# A minibinder against ribosomal protein uL18

## The starting design and its site

The starting design is a 65-residue minibinder that lays two helices and nearby loops against large ribosomal subunit protein uL18 from Candidatus Gottesmanbacteria. Every structure and binding effect described here comes from computation, not measurement.

Target sequence: MFGKLTKRQLQSKRKKRVRARISGTKDRPRLSISKTNYALYAQLIDDTKHAVFCGFTVKGKNITAAKKLGDVIIKETLKRKIKSVVFDRSANRYHGVVKQIADTIRAGGIKL

Starting binder sequence: GPPEYPRPPGEMSPEEELRKMLRMVRNGEYEMAREIALIHREEMPDRELGEEIYRRVMAAIAAAQ

The target presents several strands and a loop made of Thr36, Asn37 and Tyr38. The binder's Met12 and Glu17 hydrogen-bond to Asn37 in that loop, while its Lys20, Met24, Met32 and Ile36 gather around the target's Tyr41. Further along helix 2, the binder's Ile39, His40 and Glu43, together with the following Met44, rest against the target's Tyr38, and Glu43 forms a salt bridge with the target's Lys59. Each round makes one mutation in the best design so far and is judged against that design.

## The surface around the target's Tyr41

Round 1 makes I36L in helix 2, and predicted affinity is about unchanged. The binder's Ile36 packs against the target's Thr36 and Tyr41. Leucine, the same size but branched farther from the backbone, keeps Tyr41 and trades Thr36 for Thr57, while the binder's Lys20 loses its hydrogen bond to the backbone of the target's Lys35. The gains and losses appear to balance, and Ile36 stays.

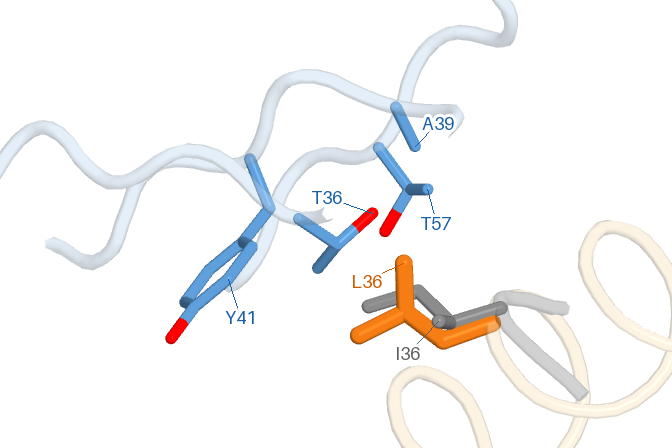
I36L near the target's Thr36, Tyr41 and Thr57, with the old side chain in gray, the new one in orange and target residues in blue. Dashes in these pictures mark polar contacts in a single prediction; the discussion ignores those that don't recur across predictions.

In round 2, K20Y in helix 1 makes predicted affinity fall sharply. Lysine packs on the target's Tyr41 and hydrogen-bonds to the Lys35 backbone, whereas tyrosine packs on Thr36 and hydrogen-bonds to Tyr41. A rigid ring may simply be too bulky for this space, whatever new contacts it finds. The mutation is dropped.

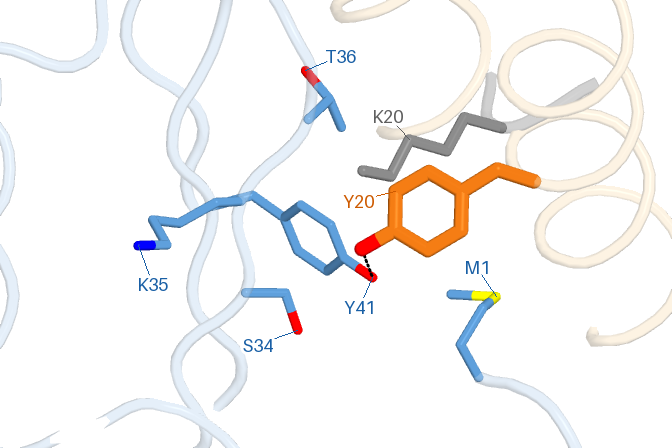
K20Y with the target's Lys35, Thr36 and Tyr41.

Round 3 tries I36V, which ranks lower and is discarded. One carbon shorter than isoleucine, valine touches the target's Thr57 but neither Thr36 nor Tyr41. Since isoleucine and leucine both reach Tyr41, contact with that ring is probably what this position needs to supply.

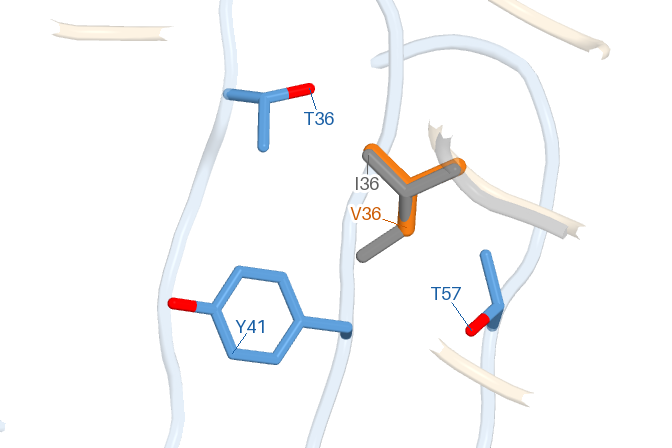
I36V with the target's Thr36, Tyr41 and Thr57.

## The target's loop and flanking strands

E43D, at the end of helix 2, is predicted in round 4 to destabilize the complex. Aspartate keeps the salt bridge to the target's Lys59 and the packing on Tyr38, but no longer packs against Lys59; the binder's Pro45 gains contact with Tyr38. These small shifts do not clearly explain the decline, although aspartate's poor helix propensity could contribute. Glu43 is retained.

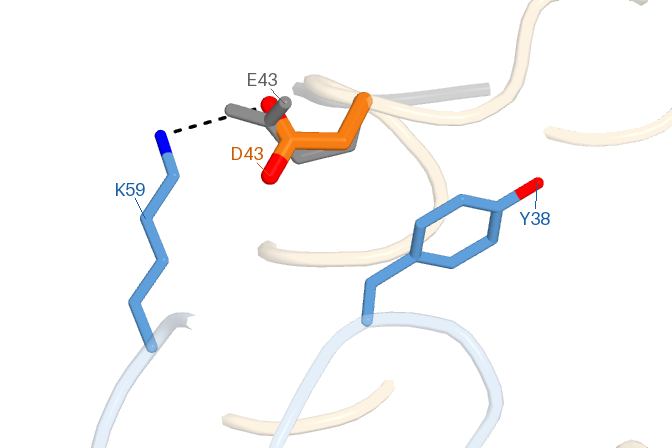
E43D beside the target's Tyr38 and Lys59.

Round 5 introduces M12N in the loop before helix 1, and predicted affinity rises. Asparagine preserves the hydrogen bond from the binder's backbone to the target's Asn37 but gives up methionine's packing on Thr36. The binder's Glu17 also loses one of its hydrogen bonds to Asn37. Lost contacts do not account for a gain; perhaps a small polar residue better suits the binder's loop. The M12N variant becomes the best design so far.

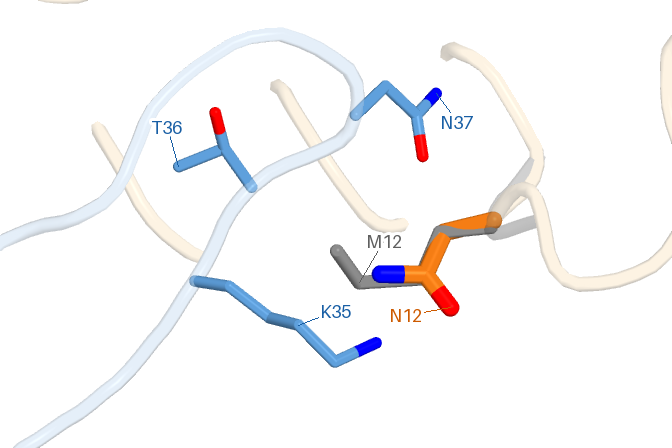
M12N with the target's Lys35, Thr36 and Asn37.

The charge reversal E43K in round 6 is predicted to be damaging and is not kept. Lysine still packs on the target's Tyr38, but the salt bridge and packing with Lys59 disappear, as does contact between the binder's His40 and the target's Thr36. Repulsion between the two lysines is a plausible cause.

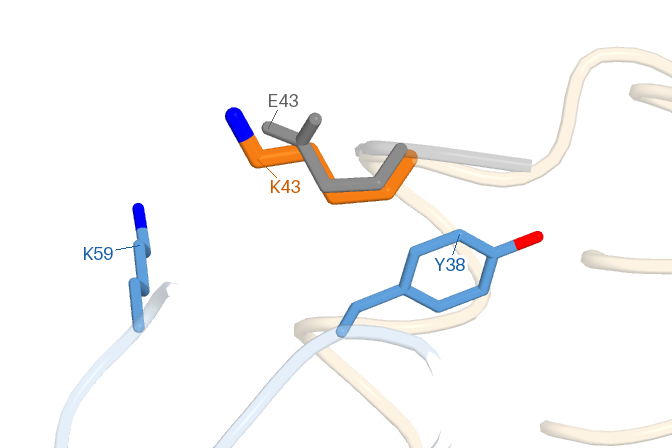
E43K beside the target's Tyr38 and Lys59.

With E29D in round 7, the design is less likely to bind, by the model. From the loop between the two helices, the binder's Glu29 hydrogen-bonds to the target's Gln43 and packs on Val52. Aspartate has the same charge but only grazes Gln43, Val52 and Gly55, which suggests that reach matters here. Glutamate stays.

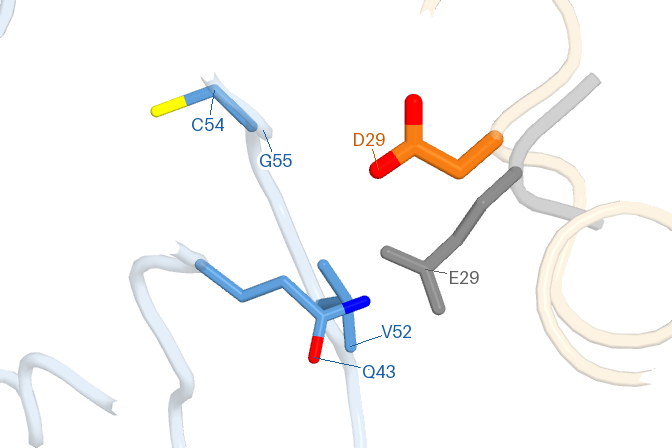
E29D near the target's Gln43, Val52 and Gly55.

Round 8 places M44F just after helix 2 and is predicted to be tolerated, with no clear gain. Phenylalanine packs on the target's Tyr38 as methionine does, so either hydrophobic side chain seems able to cover that ring. Elsewhere, the binder's Glu29 loses its hydrogen bond to the target's Gln43, and His40 loses contact with the target's Thr36. Met44 remains.

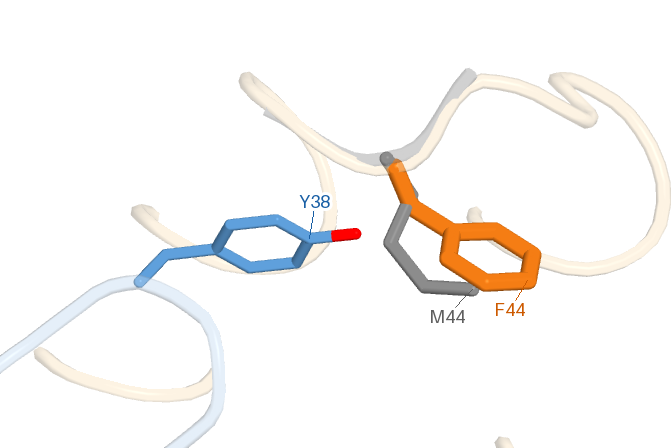
M44F against the target's Tyr38.

## Helix 1 against the target's Thr36 and Asn37

In round 9, E17Y ranks far lower. The binder's Glu17 packs on the target's Thr36 and Asn37 and hydrogen-bonds to the Asn37 backbone. With tyrosine, the complex has no reliably predicted arrangement, so new contacts cannot be described. A large ring is presumably a poor substitute for a carboxylate accepting a backbone hydrogen bond, and it is rejected.

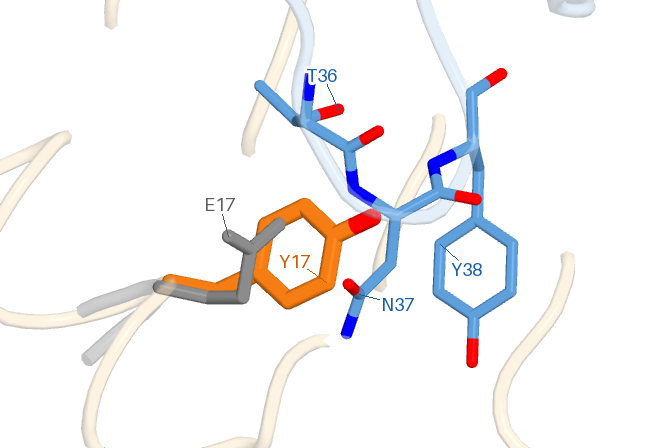
E17Y, laid onto the earlier design's pose, with the target's Thr36, Asn37 and Tyr38.

Round 10 makes E17D, which is predicted to stabilize the complex. Aspartate keeps the packing on the target's Thr36 and the bond to the Asn37 backbone, and forms a second hydrogen bond to Asn37, though it no longer packs on that residue. The binder's His40 gains a hydrogen bond to the target's Thr36. In exchange, the binder's Ile36 loses contact with that threonine, and its Glu42 loses a salt bridge to the target's Lys59. The shorter acid seems to fit the loop's polar groups better, and Asp17 joins Asn12 in the best design so far.

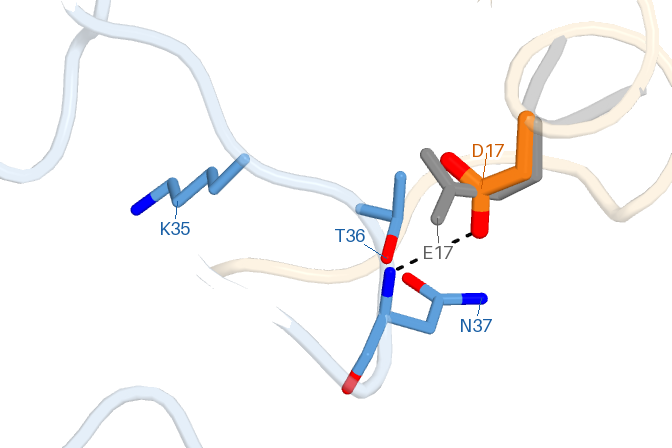
E17D, with the old binder laid onto the new pose, beside the target's Lys35, Thr36 and Asn37.

K20I, in round 11, is predicted to be advantageous. Isoleucine cannot make lysine's hydrogen bond to the backbone of the target's Lys35, but it packs on both Thr36 and Tyr41, and the binder's Asp17 now packs on Asn37 as well. A compact hydrophobic side chain appears to fill this space better than a charged lysine or a bulky tyrosine. Ile20 is carried forward.

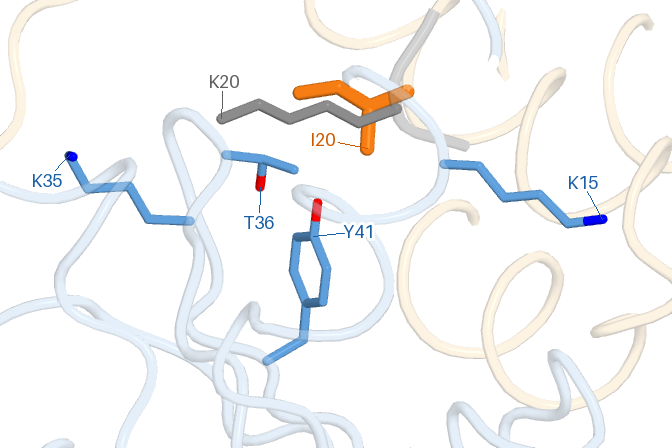
K20I with the target's Lys35, Thr36 and Tyr41.

## The rim of the site

Round 12 trims helix 2 with E43A, and the design ranks about level. Alanine still touches the target's Tyr38 but loses both the packing and the salt bridge with Lys59. That salt bridge therefore looks dispensable: aspartate keeps it and ranks lower, while alanine loses it at no evident cost. Alanine's comfort in a helix may offset the loss. Glu43 is left in place.

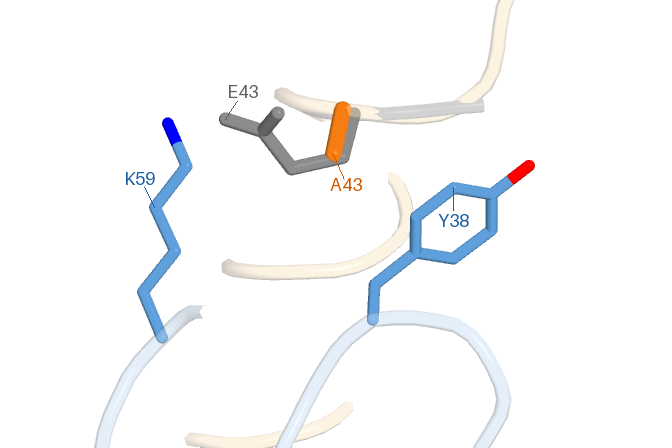
E43A beside the target's Tyr38 and Lys59.

Predicted affinity holds steady in round 13, with P6A in the binder's N-terminal loop. Neither proline nor alanine makes lasting contact with the target, which probably explains the indifference. The mutation is not adopted.

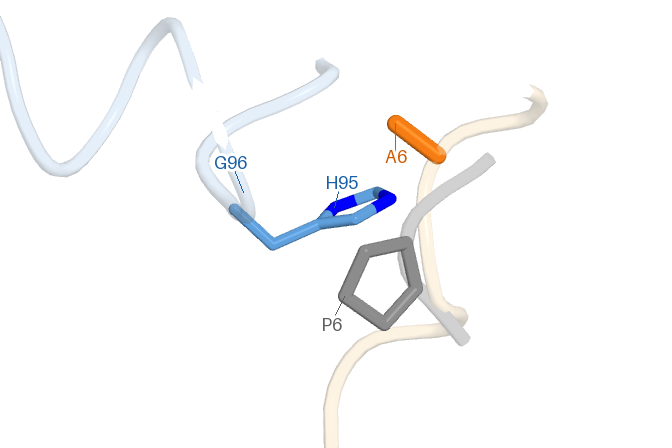
P6A with the target's His95 and Gly96.

## Helices 1 and 2 over the target's strands and loop

M24Y in helix 1, tested in round 14, is predicted to be severely damaging. Tyrosine packs on the target's Tyr41 just as methionine does, but the binder's Ile20 loses contact with that ring and its Ile36 loses contact with the target's Thr57. A new contact between the binder's Pro45 and the target's Tyr38 does not compensate. The larger side chain likely pushes its neighbors out of register, and Met24 stays.

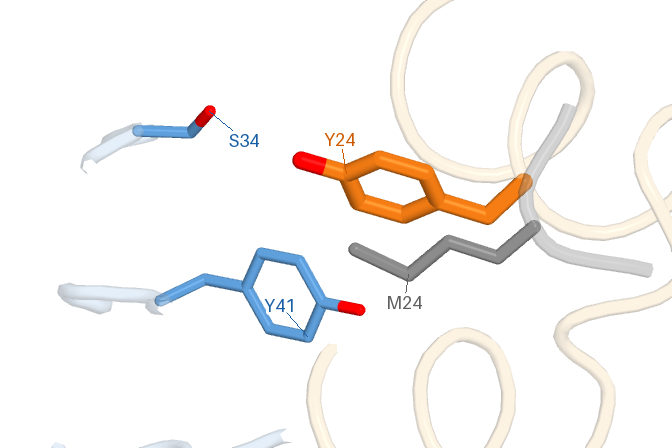
M24Y with the target's Ser34 and Tyr41.

Round 15 makes I20Y, and predicted affinity falls steeply. Where isoleucine packs against the target's Thr36 and Tyr41, tyrosine only brushes these residues and Lys35. As in round 2, the ring seems unable to settle into this space. Ile20 is retained.

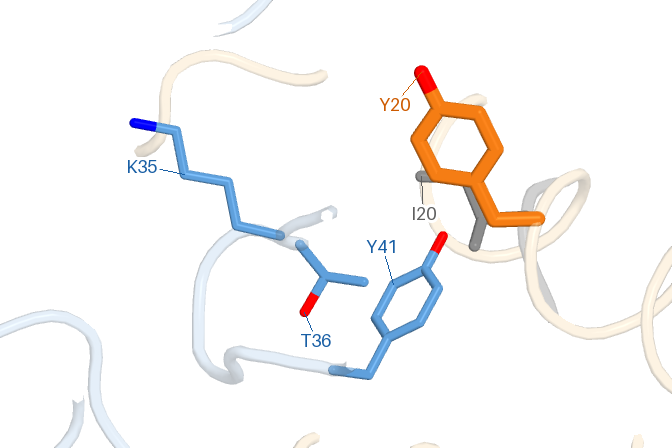
I20Y with the target's Lys35, Thr36 and Tyr41.

After D17H in round 16, the design is much less likely to bind, by the model. Aspartate makes two hydrogen bonds to the target's Asn37 and packs on both it and Thr36; the histidine variant yields no dependable pose. Both rings tried here fare far worse than the acids they replace, pointing to a need for a compact carboxylate. Asp17 stays.

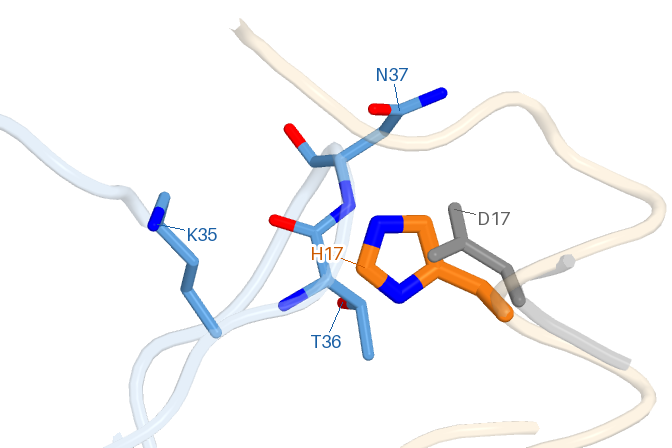
D17H, laid onto the earlier design's pose, with the target's Lys35, Thr36 and Asn37.

In round 17, E35A in helix 2 leaves the ranking essentially unchanged. The binder's Glu35 hydrogen-bonds to the target's Thr57 in the starting design, but by now it makes only glancing contact, as does alanine. There seems to be little to lose, and the mutation is not carried forward.

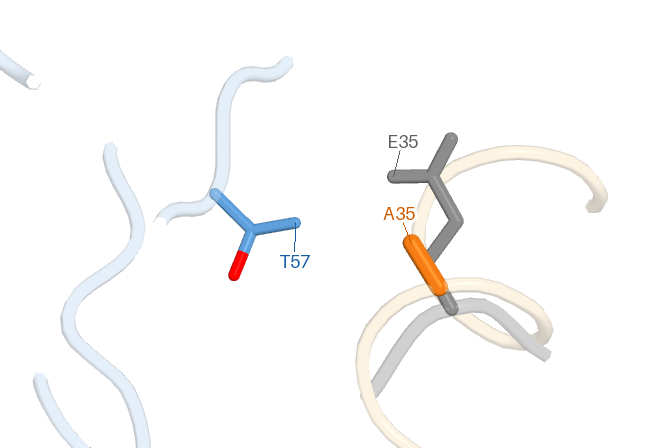
E35A beside the target's Thr57.

## The assembled interface

The best design overall carries M12N/E17D/K20I. It ranks far higher than the starting design, and its interface is predicted with confidence.

Final binder sequence: GPPEYPRPPGENSPEEDLRIMLRMVRNGEYEMAREIALIHREEMPDRELGEEIYRRVMAAIAAAQ

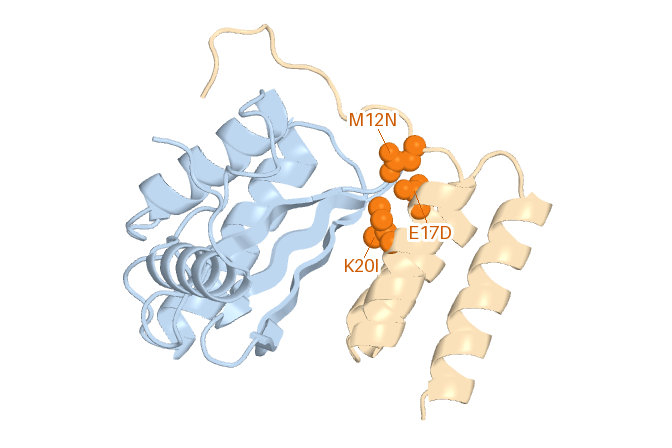
The final complex, with the target in pale blue, the binder in pale orange and the side chains that differ from the start as orange spheres.

## What this target wants from a binder

At the target's Thr36 and Asn37, the predictions favor compact polar residues: aspartate at binder position 17, making two hydrogen bonds to Asn37, and asparagine at position 12, which binds through its backbone. Across the site, they favor glutamate at binder position 29, long enough to reach the target's Gln43 and Val52.

Around the target's Tyr41, they favor nonaromatic hydrophobic side chains: isoleucine at binder position 20, methionine at 24, and isoleucine or leucine at 36. The binder's Met32 completes this cluster, and its Ile39 and His40 rest on the target's Tyr38, although these three were never varied. Binder position 44 accepts methionine or phenylalanine, position 43 accepts glutamate or alanine, and positions 6 and 35 tolerate alanine.

The largest predicted penalties come from aromatic rings at binder positions 17, 20 and 24. Valine at 36, aspartate at 29, and aspartate or lysine at 43 are also best avoided. Overall, the predictions favor side chains of the right size and reach over the mere addition of a hydrogen bond or preservation of a salt bridge.